Q: The target is a TFIIS-type domain-containing protein from the Bacteroidota/Chlorobiota group, with this sequence: MSKSKYVTQVCTSCGRESKMEIIGAVVGAENKIWYRCTRCHHSMMVDTAVKSKQDNVITYNREECVDYSPEKVFAVGVSIYHTDWDDMGKVTSKEKTSSGGNAIWVQFEKNGIKKLIENLQLAD

The starting design is a 65-residue minibinder: SPKYKRAFKKAFKEVEKDLSKRQKRIVRAYIKKADDDKDDWIMLVNTFDPKIIKRIMDLLEKLLN

Modelled complex:
Amino acid sequence: MSKSKYVTQVCTSCGRESKMEIIGAVVGAENKIWYRCTRCHHSMMVDTAVKSKQDNVITYNREECVDYSPEKVFAVGVSIYHTDWDDMGKVTSKEKTSSGGNAIWVQFEKNGIKKLIENLQLAD
Amino acid sequence: SPKYKRAFKKAFKEVEKDLSKRQKRIVRAYIKKADDDKDDWIMLVNTFDPKIIKRIMDLLEKLLN
Repeated sequence: MSKSKYVTQVCTSCGRESKMEIIGAVVGAENKIWYRCTRCHHSMMVDTAVKSKQDNVITYNREECVDYSPEKVFAVGVSIYHTDWDDMGKVTSKEKTSSGGNAIWVQFEKNGIKKLIENLQLAD
Repeated sequence: SPKYKRAFKKAFKEVEKDLSKRQKRIVRAYIKKADDDKDDWIMLVNTFDPKIIKRIMDLLEKLLN
């Protein structure tokens, strides 16, 4: 690794802000770059097509996401997949609405920060 | 003033036939609980696909302006 480059970001495996070694691009997908955590040696792929002004990249693995539905309840930190949007996001906070309903704030990769319904009671 | 509730109900009536049975159940359940607060209604819109969202938002622009 004669020209290794590093980025500091949160490792999805150990959950800590760590120095991430840039391993290389995925063949046939130049926007997808492999990183390796120098702390836990976990490798993860980041899609660089999602732009950030601060060079922070938020990445999600579809297999780790819970499918979003308004009747479900989500914990802060859980990754969700919005099927109709084909978008993944992480729950950042929760709140009660003035009507007594429940809402979650989600940071989506494509759609940005959105407020979503949770814990909706469906009538038969 | 219930202007948001009224406008959203009108918009949903216009798109209702294009909603799935599940989406209709979600809309009906949420309408009973929602306040007349724009953010509450935007949360409901965020349960739809982008095509339906665009139609609803276009209708709301005309109804509220």

How does it sit on the target?

A: Mainly through its second and third helices. In helix 2, Arg22 pairs with the target's Glu71, while Ile26, Ala29 and Tyr30 lie against the target's Pro70, Ile117, Leu120 and Leu122. Helix 3 runs along the target strand from Lys115 to Ile117, and the binder's Asn46, Pro50 and Ile53 gather around the target's Trp85. Every structure and effect on binding described here is computed, not measured.

Q: The binder's Met43 rests on the target's Ala103, Lys115, Leu116 and Ile117. Does M43A leave predicted binding intact?

A: Yes, and it improves it, so the swap is kept. Alanine still touches Lys115 and Leu116, and the binder's Asp40 gains a salt bridge to that lysine and contact with the target's Thr97. A smaller side chain probably lets helix 3 settle closer.

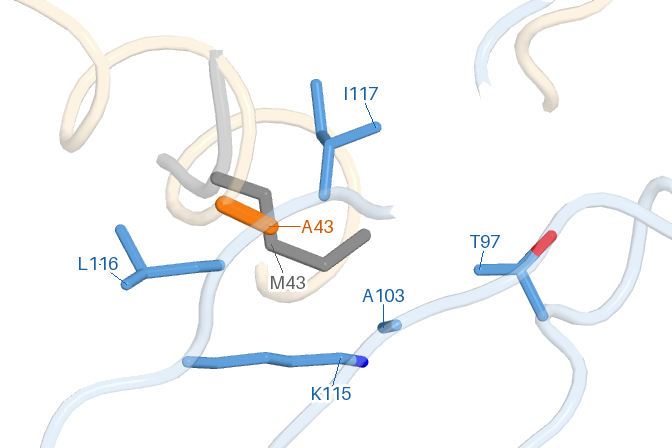
M43A beside the target's Ala103, Lys115, Leu116 and Ile117, with the old side chain gray, the new one orange and target residues blue. In every panel, a dashed line is a polar contact in that particular model; the description keeps to bonds found in a majority of the models.

Q: The binder's new Ala43 touches the target's Lys115 and Leu116. True or false: A43S strengthens predicted binding.

A: False; it is essentially unchanged, and alanine stays. The pose shifts, but serine keeps both contacts, presumably because it is also small.

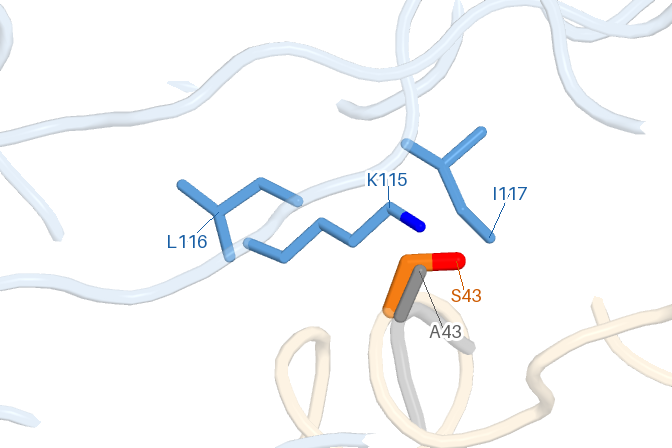
A43S near the target's Lys115, Leu116 and Ile117, with the old binder laid onto the new pose.

Q: The binder's Asp40 touches the target's Thr97 and pairs with Lys115, but lies near the like-charged Glu95. True or false: with D40L, predicted binding falls below the best design so far.

A: True, far below. Leucine keeps the Thr97 contact but cannot form the salt bridge, which seems to matter more than relief from the nearby negative charge.

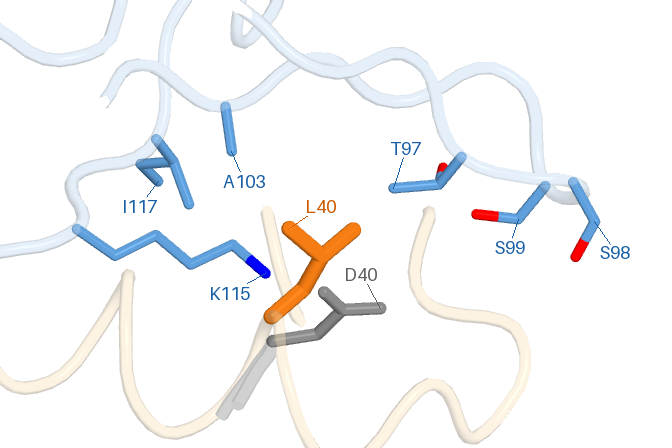
D40L among the target's Thr97, Ser98, Ser99 and Lys115.

Q: The binder's Phe48, in a loop, hydrogen-bonds through its backbone to the target's Trp85. Does F48V leave modelled binding intact?

A: No, it impairs it severely, and no reliable pose emerges. A backbone bond doesn't explain that, though the ring may support the binder's own shape.

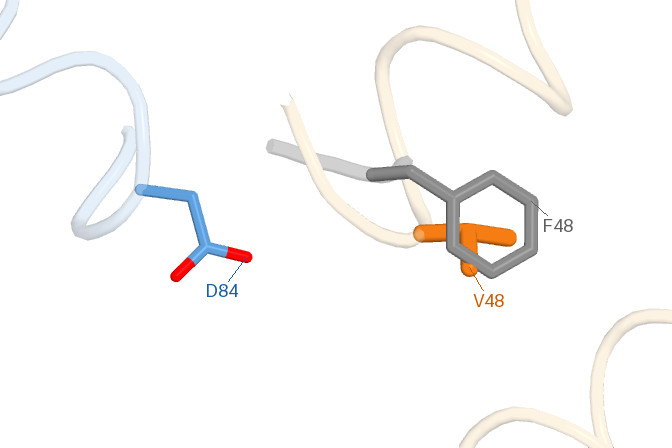
F48V near the target's Asp84, with the variant laid onto the earlier pose.

Q: Back to the binder's Ala43, against the target's Lys115 and Leu116. True or false: A43W strengthens predicted binding.

A: False; it gets much weaker. Tryptophan touches the target's Lys115 and Ile117, but the binder's Asp40 loses its salt bridge. As with methionine, bulk here probably holds the charges apart.

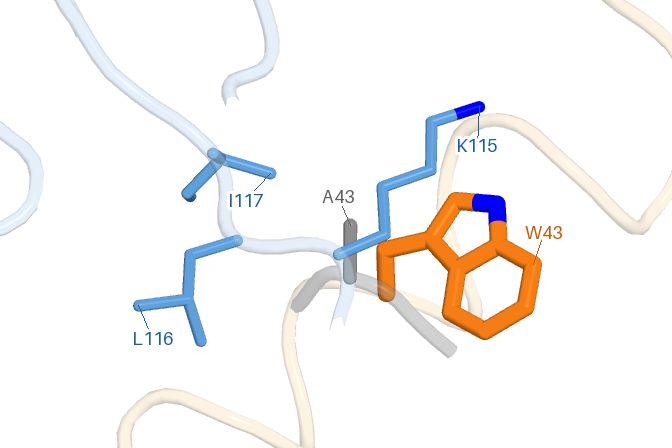
A43W against the target's Lys115, Leu116 and Ile117.

Q: The binder's Ala34, in a loop, grazes the target's Ser99. True or false: with A34N, predicted binding trails the best design so far.

A: False; it is about as good, and the swap is not kept. The pose shifts, yet asparagine also just brushes Ser99, suggesting a peripheral position.

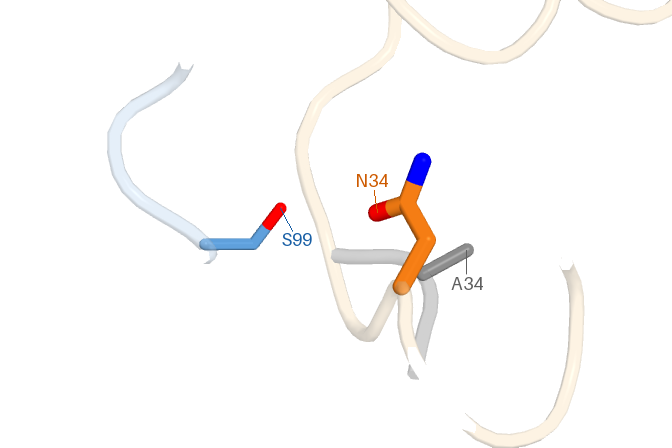
A34N near the target's Ser99, with the old binder laid onto the new pose.

Q: The binder's Asp49 lies against the target's Asp84. Does D49A leave predicted binding intact?

A: Yes, essentially untouched, so aspartate stays. Alanine keeps the contact, which apparently does not depend on charge.

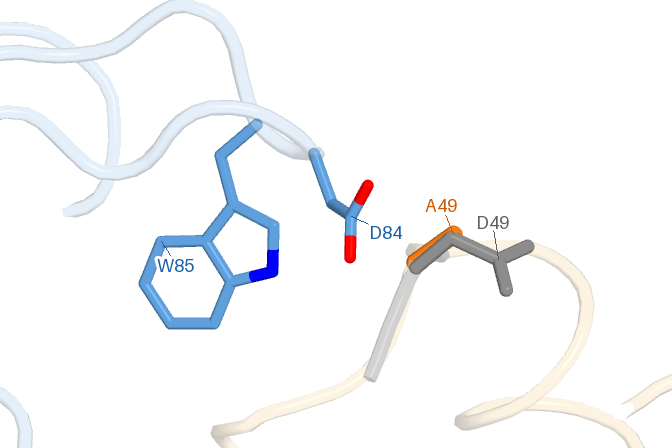
D49A beside the target's Asp84 and Trp85.

Q: The binder's Thr47 contacts the target's Tyr68, Pro70 and Ile117. True or false: T47V strengthens modelled binding.

A: True, it improves, and the swap joins M43A. Valine keeps Pro70 and Ile117, while the binder's Asn46 regains contact with the target's Leu116. Exchanging a hydroxyl for a methyl preserves the shape and probably suits this nonpolar patch better.

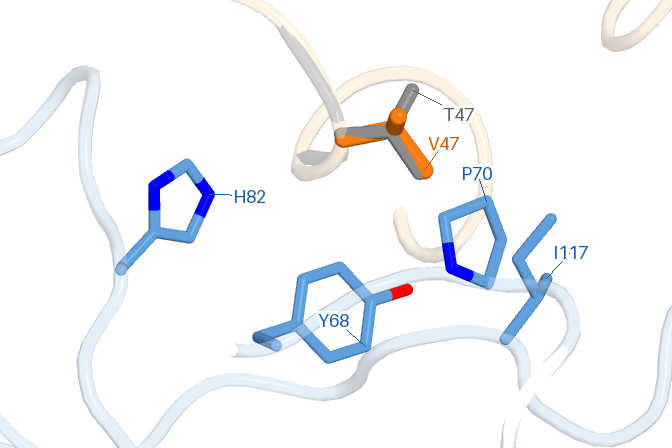
T47V among the target's Tyr68, Pro70, His82 and Ile117.

Q: The binder's Asp39 grazes the target's Lys115, Ala43 meets Lys115 and Leu116, and Val47 meets Pro70 and Ile117. True or false: with D39M, A43I and V47K, predicted binding trails the best design so far.

A: True, by a wide margin, with no dependable pose. Crowding at 43 and a charge on the nonpolar patch are both plausible causes, but this trial cannot separate them.

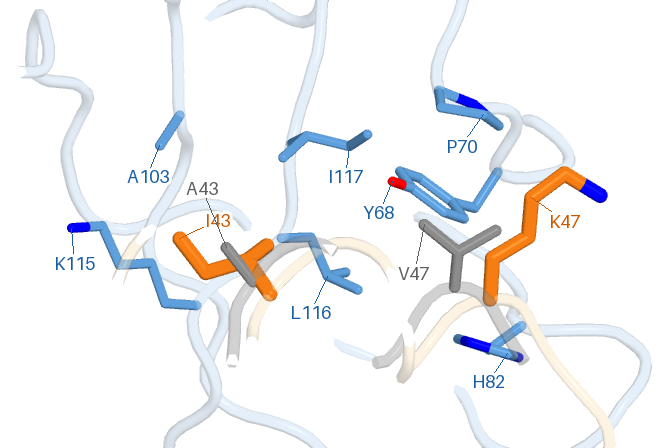
V47K and A43I near the target's Pro70, Lys115, Leu116 and Ile117, with the variant laid onto the earlier pose.

Q: The binder's Lys38 has no consistent contact with the target. Does K38Y leave predicted binding intact?

A: Yes, much as it was, and the swap is not adopted here. Tyrosine finds no lasting partner either, which likely explains the indifference.

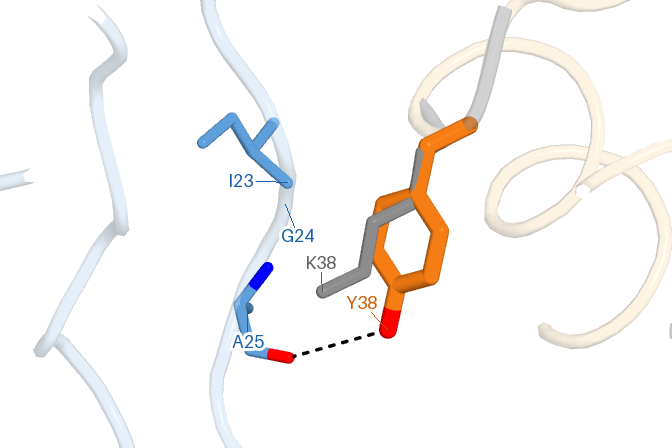
K38Y with the target's Ile23, Gly24 and Ala25, the old binder laid onto the new pose.

Q: The binder's Asp39 only brushes the target's Lys115. True or false: D39G strengthens predicted binding.

A: False; it gets weaker. Glycine brushes the same lysine, so contacts say little. Its flexibility may loosen helix 3 just beside the binder's Asp40.

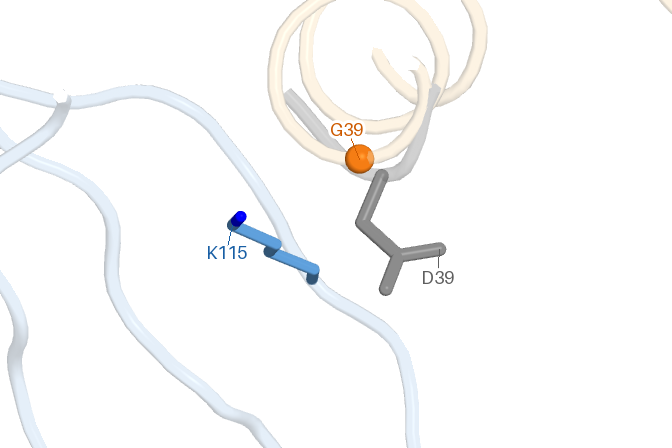
D39G near the target's Lys115.

Q: The binder's Ile53 rests on the target's Trp85. True or false: with I53F, modelled binding trails the best design so far.

A: True, it is far weaker. Phenylalanine holds no stable target contact. It is hydrophobic too, but its larger, flat ring probably does not fit there.

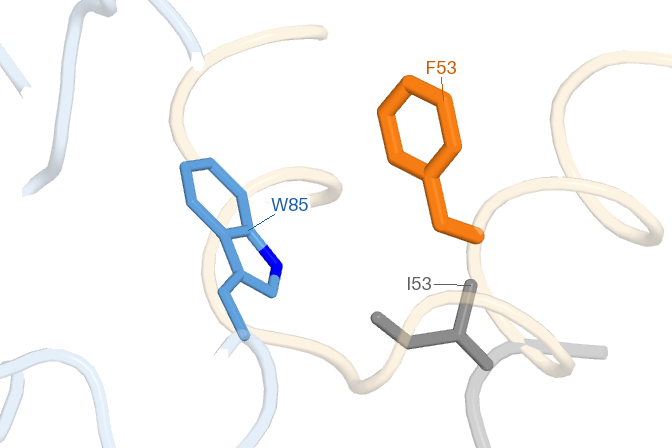
I53F beside the target's Trp85.

Q: The binder's Ala29 meets the target's Leu120, Ala43 meets Lys115 and Leu116, and Phe48's backbone bonds to Trp85. Do A29V, A43G and F48I leave predicted binding intact?

A: No, they impair it badly. Valine adds the target's Leu122, glycine only skims the strand, and isoleucine keeps the backbone bond. The earlier F48V result makes the lost ring a suspect, though no swap is isolated.

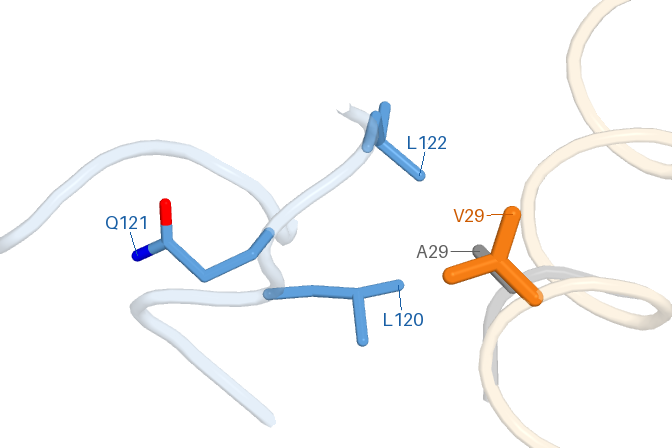
A29V by the target's Leu120, Gln121 and Leu122, with the old binder laid onto the new pose.

Q: The binder's Ile26 lies on the target's Pro70, Leu120 and Leu122, while Asp39 grazes Lys115 and Leu44 grazes Ile117. True or false: I26A, D39E and L44M together strengthen predicted binding.

A: False; it gets much weaker. Glutamate forms a salt bridge with Lys115 and methionine settles on Ile117, but alanine hardly reaches isoleucine's three partners. That lost packing may outweigh the gains, although the blame could be shared.

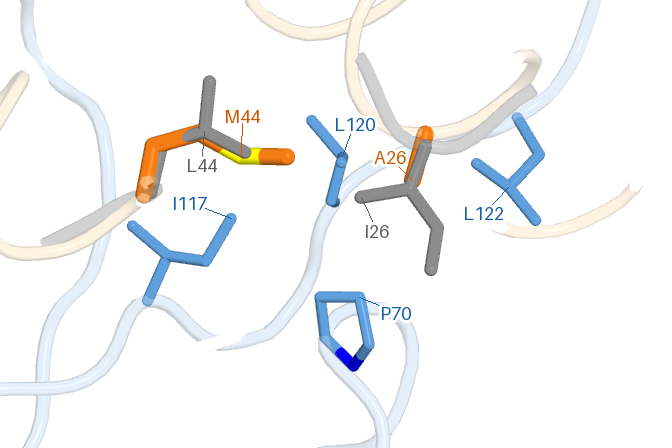
I26A and L44M near the target's Pro70, Ile117, Leu120 and Leu122, with the old binder laid onto the new pose.

Q: The binder's Ala34 grazes the target's Ser99, Asp35 touches Ser99 and hydrogen-bonds to Ser98, and Pro50 rests on Trp85. True or false: with A34W, D35E and P50G, predicted binding trails the best design so far.

A: True, by a lot. Glutamate keeps Ser99 but loses the bonds to Ser98, and neither tryptophan nor glycine holds a target contact. Losses at either Ser98 or Trp85 could be responsible.

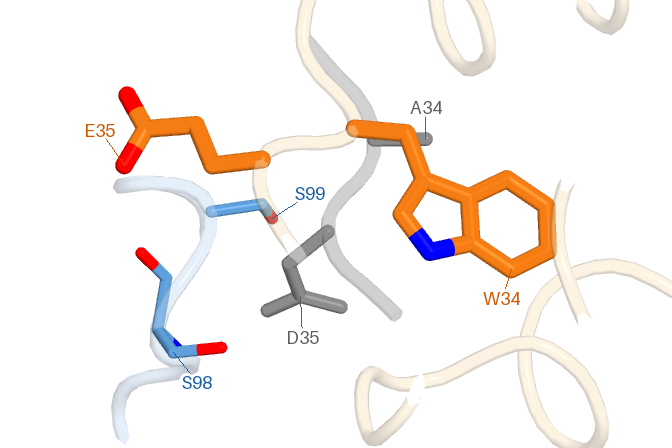
D35E and A34W by the target's Ser98 and Ser99, with the old binder laid onto the new pose.

Q: The binder's Ala29 meets the target's Leu120, Lys33's backbone bonds to Ser99, and Lys38 has no regular partner. Do A29S, K33V and K38Y leave predicted binding intact?

A: Yes, and they improve it, so all three are kept. Serine touches the target's Leu120 and Leu122 and hydrogen-bonds to the backbone of Ala123. Valine makes only glancing contacts, and tyrosine none that last. K38Y alone changed little, which points toward the other two. The new hydrogen bond may help, but it is not tested separately.

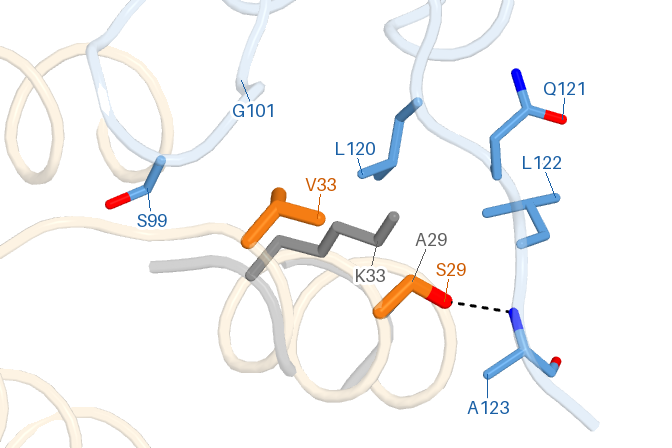
A29S and K33V near the target's Ser99, Leu120, Leu122 and Ala123, with the old binder laid onto the new pose.

Q: The binder's Asp39 still skims the target's Lys115. True or false: D39S strengthens modelled binding.

A: False; it is essentially unchanged, and aspartate stays. Serine hydrogen-bonds to Lys115 without evident benefit. The charge at 39 therefore looks dispensable, which fits flexibility being glycine's problem.

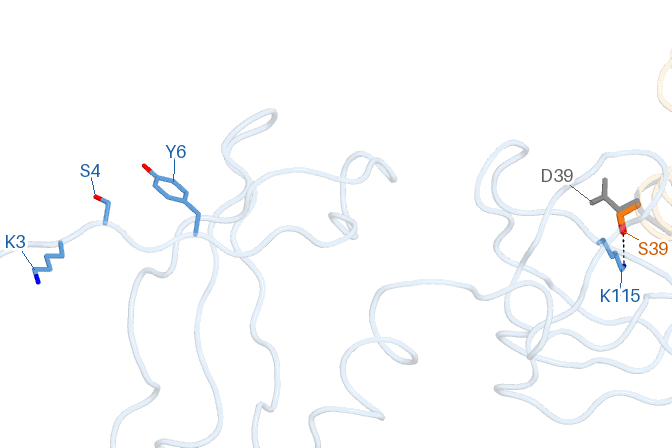
D39S with the target's Lys3, Ser4, Tyr6 and Lys115.

Q: The binder's Tyr4 has no stable target contact, Asp49 touches the target's Asp84, and Ile53 rests on Trp85. True or false: with Y4L, D49Q and I53A, predicted binding trails the best design so far.

A: True, it is far weaker. Leucine grazes the target's Trp34 and glutamine keeps Asp84, while alanine leaves Trp85 and just brushes the target's Val26 and Val27. Losing Trp85, as with I53F, is a likely cause, though three swaps leave it uncertain.

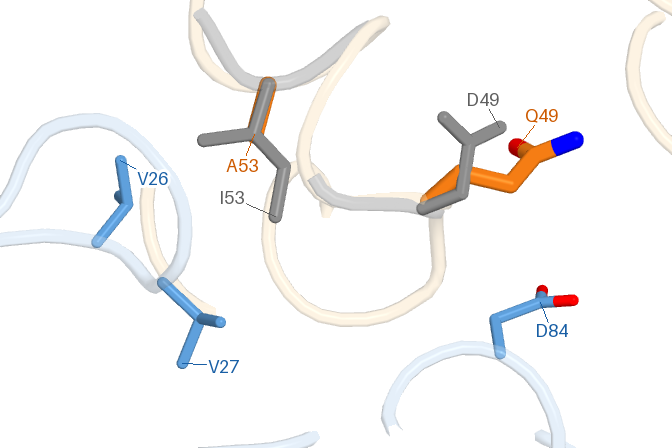
I53A and D49Q with the target's Val26, Val27 and Asp84, the old binder laid onto the new pose.

Q: Which design comes out best overall?

A: The one carrying A29S, K33V, K38Y, M43A and T47V. It is predicted to bind far better than the start, with a confidently modelled interface. Its sequence is: SPKYKRAFKKAFKEVEKDLSKRQKRIVRSYIKVADDDYDDWIALVNVFDPKIIKRIMDLLEKLLN

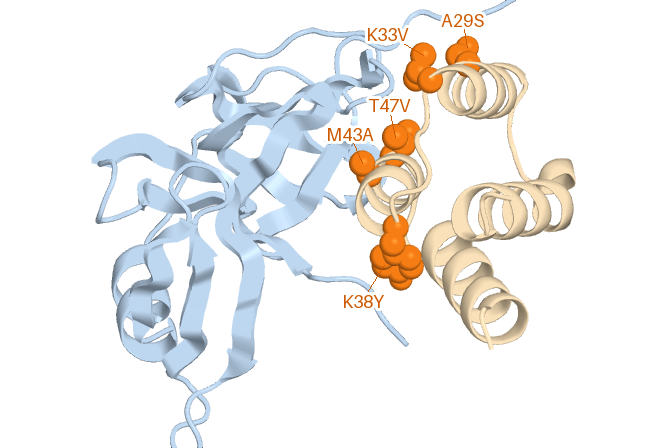
The final complex, with the target pale blue, the binder pale orange and the side chains that differ from the start as orange spheres.

Q: What does this target want from a binder?

A: On helix 3, the predictions favor alanine or serine at 43, aspartate at 40 to pair with the target's Lys115, and nonpolar valine at 47 against its Pro70. Around the target's Trp85, they favor keeping the binder's Phe48 and Ile53, with Asn46 and Pro50 also making contact. On helix 2, the best design uses Ile26 and Tyr30 on the target's hydrophobic patch, Ser29 to bond with its Ala123 backbone, and Arg22 to pair with its Glu71, though none is tested alone.

Binder positions 34, 38 and 49 tolerate the single swaps tried. The predictions argue against bulk at 43, leucine in place of the charge at 40, glycine at 39, valine for the ring at 48, and phenylalanine at 53.